Biochemist: The target is a PPOX class F420-dependent oxidoreductase from Actinomycetota, possibly a single domain of it: MITDEKYARLTTYTRSGEAKTLPIWLADLGDGTCGFTTWSGSWKAKRLTNDPRVELQASDTRGHINEGSEPLTGTAIIAYDADFVRVRKAIQAKYGFEVTLIRLLVWLKTLFGGGGPSDCAIIITLQD

The starting design is a 63-residue minibinder: PNPEERKIATRNITAYARVASAVIYGIAAGASGLSEEEKKKLARTGLDPVAMVVEDWKDDALN

Computed backbone of the complex, before any changes:
């Protein structure tokens, strides 16, 4: 299962069809879907609003695919409120204290002019 | 983004990565009760989230 991997490379698509990739944390949501939390103002969220297609593939922290891994395709939705909390809890359960560390690092990023708050979730349904 | 915006973003991301890495190394160095090998592992573990934040920022700023 892709959710057994620590990191995954997410592929999303621009309006012109260009593929954009980045590494993400990914958690199983217990209902056959998986997901992660992000900032609703991010480009990945904007791309998914326009084109819900995604690919996932096991990777390292820079998005370099792991040897022997296979890409998986699916679709994503952007979720808020209760669904955001549910995904946040799943991420917390999988990554433990690293969640606290990444919150510090994201806060530090704002001092350099980057980003916004984690306020939504990307919920992915993988194609069989 | 335009070339000037990309240059500014790259500069800011680079500065962030250096400071964030220094914070991680400082935390690991201050972890009393750990061997030097354990401190190196702790630092390496902490650098993974730094890389993730950097790549996410690159997606927003450069993509």
């Amino acid at each position: 299962m892709i959710t057994d991997e620590k990191y995954a490379r997410l592929t999303t698509y621009t309006r012109s069809g260009e593929a954009k990739t980045l590494p993400i944390w990914l958690a199983d949501l217990g209902d056959g879907t998986c997901g992660f939390t992000t900032w609703s103002g991010s480009w990945k969220a904007k791309r998914l609003t326009n084109d819900p297609r995604v690919e996932l593939q096991a990777s390292d922290t820079r998005g370099h695919i792991n040897e022997g891994s296979e890409p998986l395709t699916g679709t994503a939705i952007i979720a808020y409120d209760a669904d955001f909390v549910r995904v946040r809890k799943a991420i917390q359960a999988k990554y433990g204290f690293e969640v606290t560390l990444i919150r510090l690092l994201v806060w530090l990023k704002t001092l350099f002019g980057g980003g916004g708050p984690s306020d939504c979730a990307i919920i992915i349904t993988l194609q069989d | 983004p335009n070339p000037e915006e990309r240059k500014i973003a790259t500069r800011n991301i680079t500065a962030y990565a250096r400071v964030a890495s220094a914070v991680i190394y400082g935390i690991a160095a201050g972890a009393s009760g750990l061997s030097e090998e354990e401190k190196k592992k702790l630092a390496r573990t902490g650098l993974d989230p730094v890389a993730m934040v950097v790549e996410d920022w690159k997606d927003d700023a450069l993509n």

Where do they meet?

Structural biologist: The binder's first helix lies against a largely hydrophobic target helix bearing Leu101, Leu105, Leu108 and Phe112. Its second helix touches that surface too, and extends to the target's Tyr7, Pro23 and Trp25 and the positively charged Lys44, Arg47 and Lys109. All structures and outcomes here are model predictions, so experiments might show different effects on binding.

Biochemist: With the starting design as our reference, what does Ile24 to Leu do in the binder's first helix?

Structural biologist: It ranks worse, so Ile stays. Ile rests against the target's Leu101, whereas Leu only grazes it. The two are equally large, which suggests that the position of the branch matters.

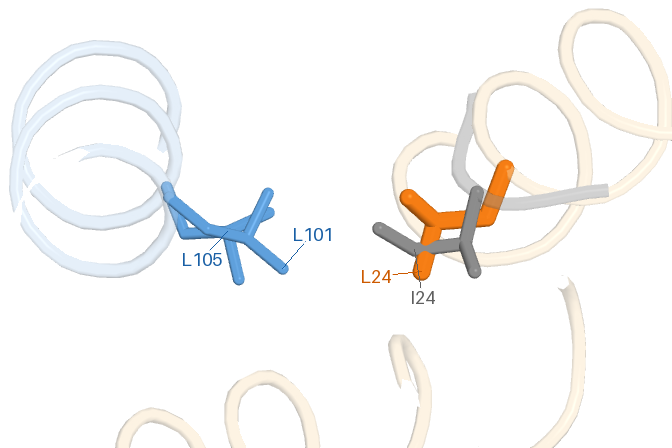
Binder Ile24 to Leu beside target Leu101 and Leu105, with the old side chain gray, the new one orange and target residues blue. In every panel, a dashed line is a polar contact in that particular model; the text follows the consensus of the predictions, so the two can differ.

Biochemist: And Tyr16 to Ile, in the same helix?

Structural biologist: That underperforms by a wide margin in silico and is dropped. Tyr touches the target's Leu108, Lys109 and Phe112 and hydrogen-bonds to the backbone of Leu105. Ile reaches only Leu108 and Phe112, and the binder's Ala15, Val19 and Ile24 lose contacts too. The ring probably helps seat the whole helix.

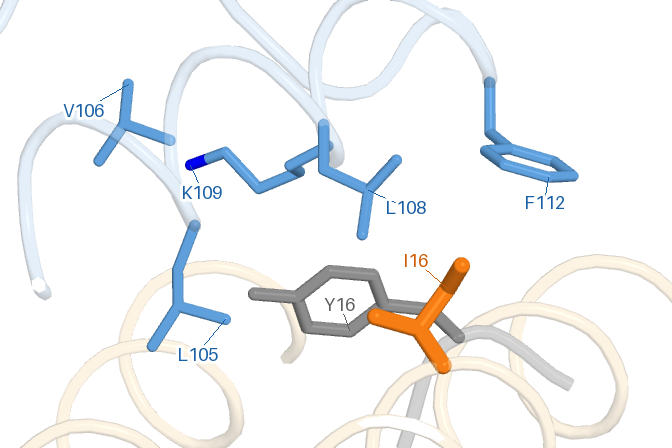
Tyr16 to Ile, with target Leu105, Leu108, Lys109 and Phe112.

Biochemist: What about Trp57 to Phe, in the second helix?

Structural biologist: It ranks better and becomes the reference. Phe keeps Trp's contacts with the target's Lys109, Phe112 and Gly114 and adds Gly113. Glycines leave backbone exposed, and the smaller ring may fit against it more closely. Contacts shift elsewhere too, including a lost hydrogen bond from binder Asp48 to target Tyr7.

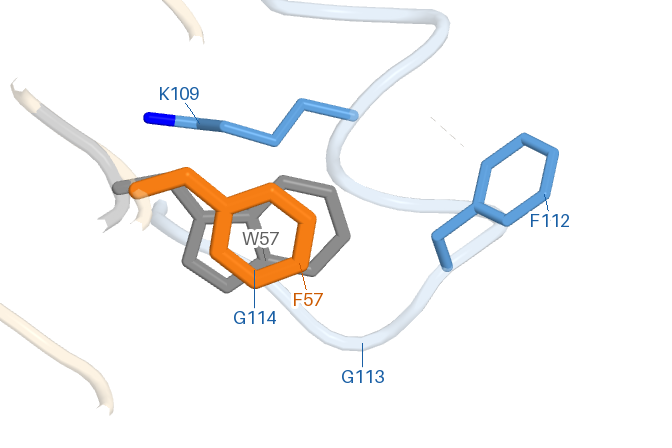
Trp57 to Phe, with target Lys109, Phe112, Gly113 and Gly114.

Biochemist: How does a charge reversal, Glu55 to Lys, fare?

Structural biologist: It ranks about level, and Glu stays. Both touch the target's Pro23. Lys also reaches target Arg62, which gains a salt bridge with binder Asp48, but these additions bring no evident advantage.

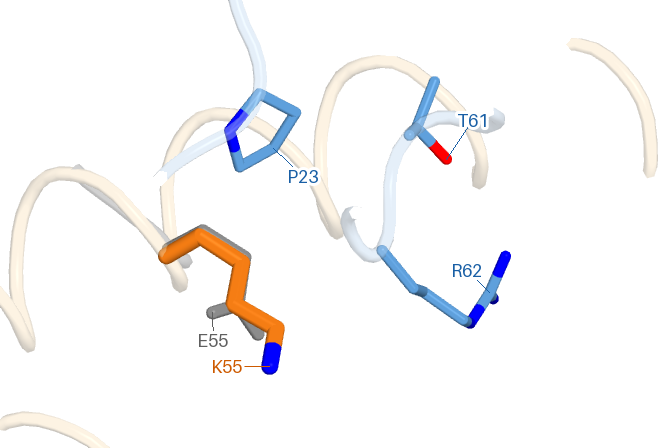
Glu55 to Lys, with target Pro23, Thr61 and Arg62.

Biochemist: And Met52 to Leu, a turn earlier?

Structural biologist: Predicted binding is essentially unchanged, so Met remains. Leu gives up the target's Ile24 and Thr61 but holds Tyr7, Pro23 and Trp25. Covering those three rings with a hydrophobic side chain may be enough.

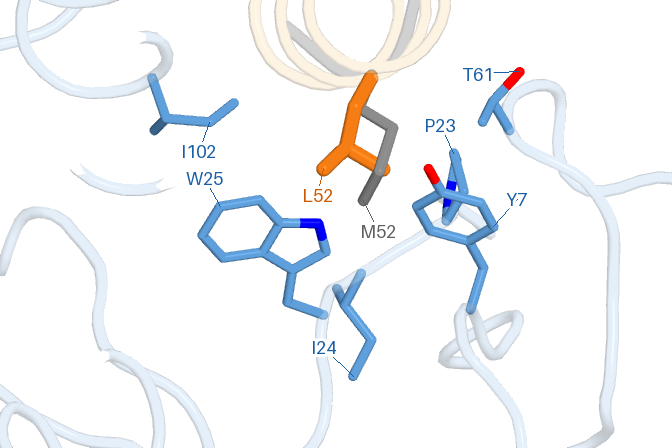
Met52 to Leu, with target Tyr7, Pro23, Ile24, Trp25 and Thr61.

Biochemist: What happens with Phe57 to Asn?

Structural biologist: It is predicted to weaken binding greatly, and Phe stays. The binder can no longer be placed reliably, so there are no new contacts to interpret. A small polar amide presumably cannot cover the target's Lys109, Phe112 and neighboring glycines as either aromatic ring does.

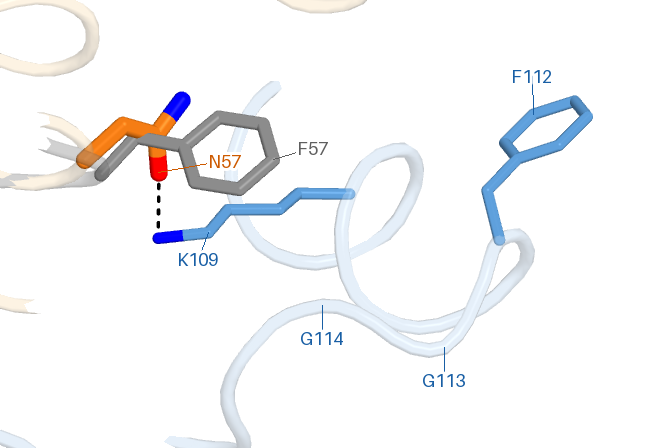
Phe57 to Asn, with target Lys109, Phe112, Gly113 and Gly114.

Biochemist: And Pro49 to Leu, within the second helix?

Structural biologist: This outperforms the reference in silico and takes its place, carrying Phe57 along. Pro touches the target's Leu101, Ile102 and Leu105. Leu keeps the first two and trades Leu105 for Trp25 and Glu98. Amid other shifts, binder Leu42 meets target Phe97 and binder Thr45 meets target Glu98. Leu plausibly fills the hydrophobic space better, and removing proline may also steady the helix.

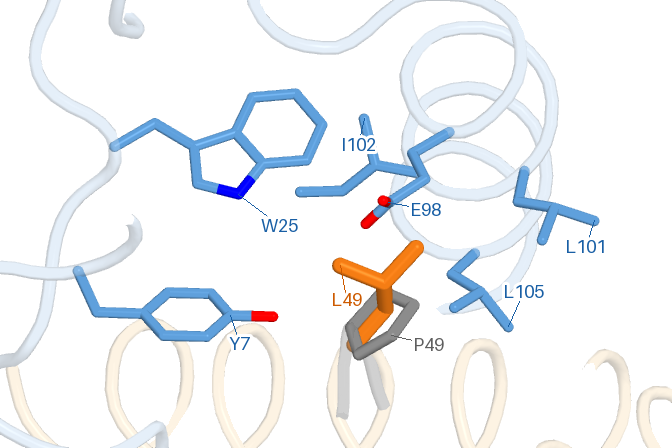
Pro49 to Leu, with target Trp25, Glu98, Leu101, Ile102 and Leu105.

Biochemist: What does Asn12 to Met do in the first helix?

Structural biologist: The ranking hardly moves, and Asn is kept. Either side chain just brushes the target's Phe112, so the added hydrophobicity probably has little to bury itself against.

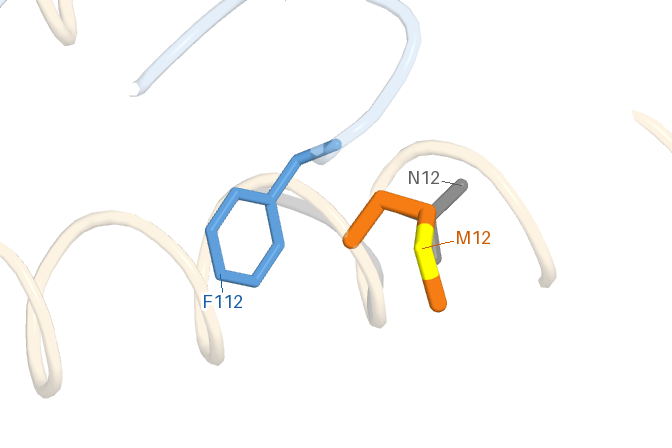
Asn12 to Met, with target Phe112.

Biochemist: How about Glu55 to Gln?

Structural biologist: It performs comparably in silico and is not adopted. In the current reference, Glu touches the target's Pro23 and Arg62, while Gln keeps only Pro23. The negative charge seems dispensable despite the nearby arginine.

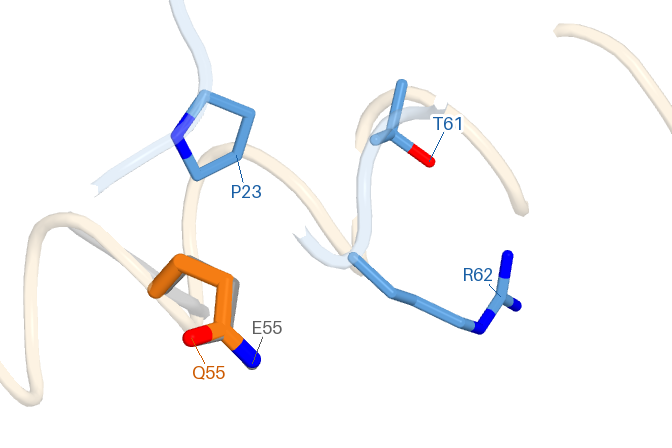
Glu55 to Gln, with target Pro23, Thr61 and Arg62.

Biochemist: And Glu55 to Tyr?

Structural biologist: That also ranks level, leaving Glu in place. Tyr keeps both contacts and adds a hydrogen bond to the backbone of target Arg62. With acidic, basic, amide and aromatic side chains faring alike, this position looks permissive.

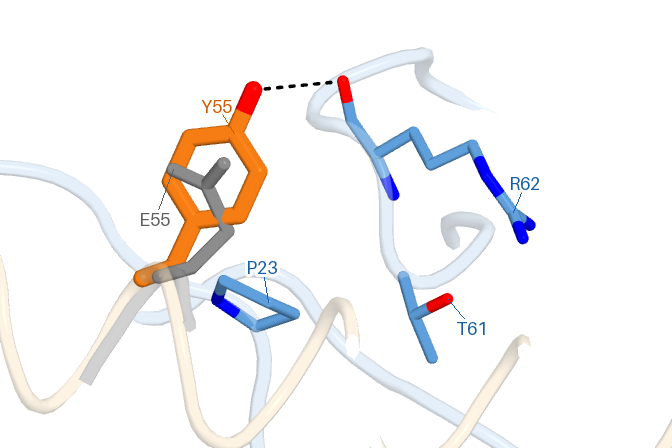
Glu55 to Tyr, with target Pro23, Thr61 and Arg62.

Biochemist: Near the end of the second helix, what about Asp60 to Gly?

Structural biologist: Predicted binding stays much the same, and Asp is retained. Asp touches the target's Ser42 and hydrogen-bonds to the backbone of Trp43, whereas Gly only skims Trp43. Such peripheral polar contacts may be worth little because water competes for them.

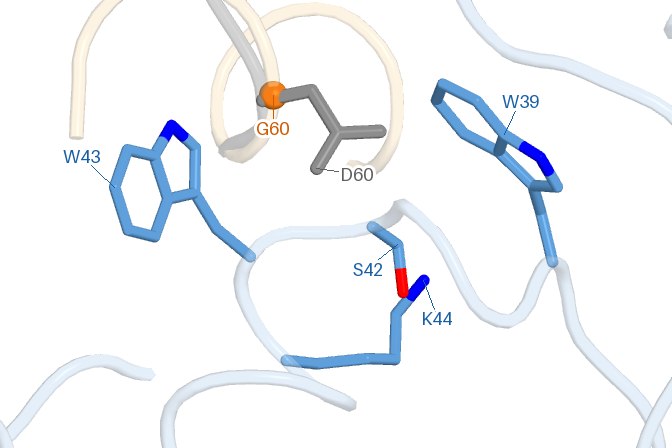
Asp60 to Gly, with target Ser42, Trp43 and Lys44.

Biochemist: What comes of Val53 to Ile?

Structural biologist: It ranks alongside the reference, which keeps Val. Both meet the target's Ile102, Val106 and Lys109, and Ile's extra carbon also reaches Leu105. Binder Leu49 loses touch with target Glu98, but overall the added bulk appears simply to be accommodated.

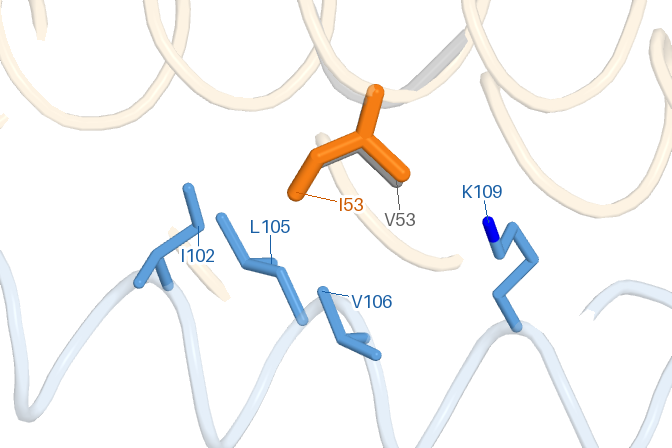
Val53 to Ile, with target Ile102, Leu105, Val106 and Lys109.

Biochemist: And Tyr16 to Phe?

Structural biologist: There is no clear difference in silico, so Tyr stays. Phe loses the hydrogen bond to the backbone of target Leu105 but still covers Leu108, Lys109 and Phe112. Set beside the Ile round, this suggests that the ring matters much more than the hydroxyl.

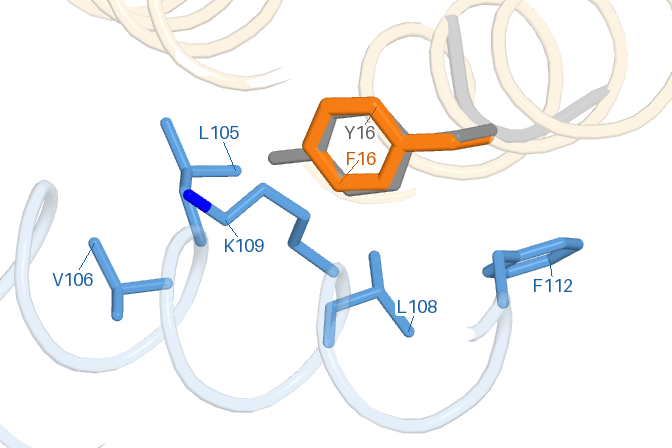
Tyr16 to Phe, with target Leu105, Leu108, Lys109 and Phe112.

Biochemist: How does Met52 to Leu fare now that the binder has Leu49?

Structural biologist: Again it ranks about even, and Met remains. This time both side chains touch the same target residues, Tyr7, Pro23, Ile24 and Trp25, consistent with either suiting this nonpolar patch.

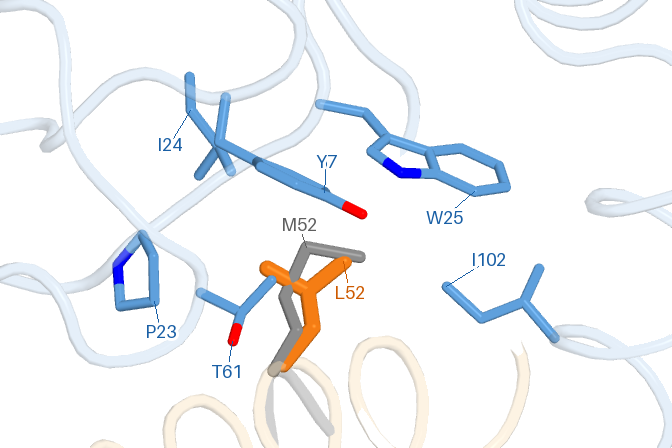
Met52 to Leu, with target Tyr7, Pro23, Ile24 and Trp25.

Biochemist: Next door, what about Ala51 to Trp?

Structural biologist: Little change in binding is predicted, so Ala is kept. Both touch only the target's Arg62. Binder Asp48 and Met52 gain contacts with target Thr61, but the large ring finds no new partner and may point mostly into solvent.

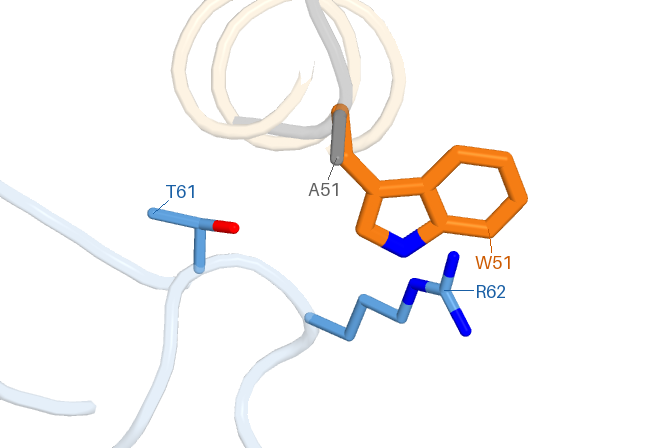
Ala51 to Trp, with target Thr61 and Arg62.

Biochemist: And Asp56 to Asn?

Structural biologist: It ranks much like the reference and is not carried forward. Asp forms salt bridges with the target's Lys44 and Lys109. Asn instead hydrogen-bonds to Lys44 and the backbone of Pro23, and touches Leu22. Those contacts may make up for the missing charge.

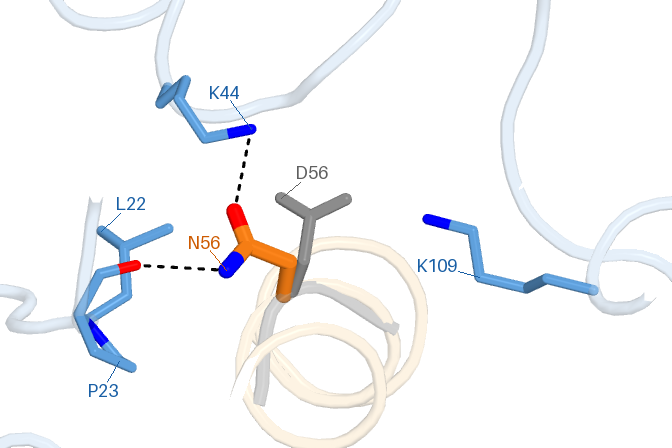
Asp56 to Asn, with target Leu22, Pro23, Lys44 and Lys109.

Biochemist: What does Val53 to Asp do?

Structural biologist: It holds level in silico, and Val stays. Asp loses the target's Ile102 and Val106 but still lies against Lys109, now with a salt bridge. The ion pair may offset the lost hydrophobic contact.

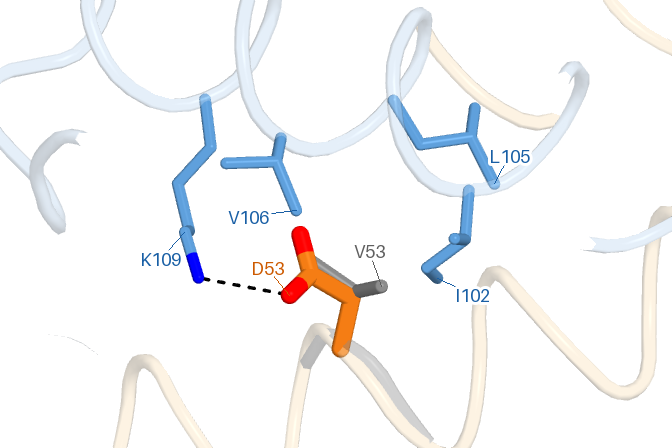
Val53 to Asp, with target Ile102, Val106 and Lys109.

Biochemist: Which design is best overall?

Structural biologist: The one with two replacements, Trp57 to Phe and Pro49 to Leu. It ranks far better than the start, and its interface is predicted with confidence: PNPEERKIATRNITAYARVASAVIYGIAAGASGLSEEEKKKLARTGLDLVAMVVEDFKDDALN

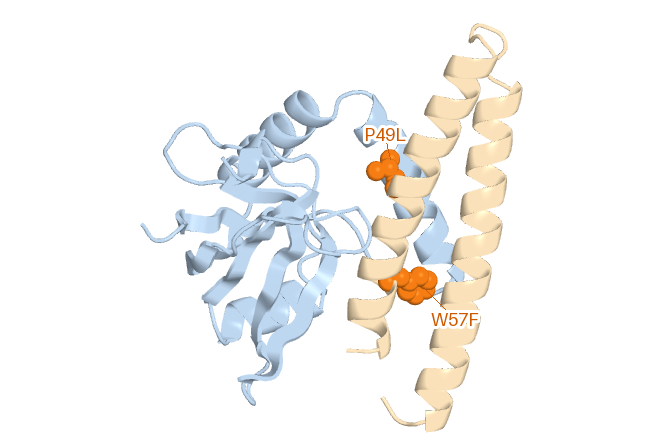
The final complex, with the target pale blue, the binder pale orange and the side chains that differ from the start as orange spheres.

Biochemist: So what does this target want from a binder?

Structural biologist: The predictions favor well-fitted nonpolar side chains along the target helix bearing Leu101 and Phe112. Two binder aromatics appear to carry the interface near the target's Lys109 and Phe112: Tyr or Phe at 16, and Phe in preference to Trp at 57. Leu is favored at binder position 49, spanning target Trp25, Leu101 and Ile102, and Ile at 24. Either Met or Leu at 52 suits the patch around target Tyr7, Pro23 and Trp25.

Binder positions 12, 51, 53, 55, 56 and 60 tolerate the replacements tried, and extra polar contacts there bring no clear predicted gain. The things to avoid are Leu at 24, Pro at 49 and, above all, giving up either aromatic ring, as with Ile at 16 or Asn at 57.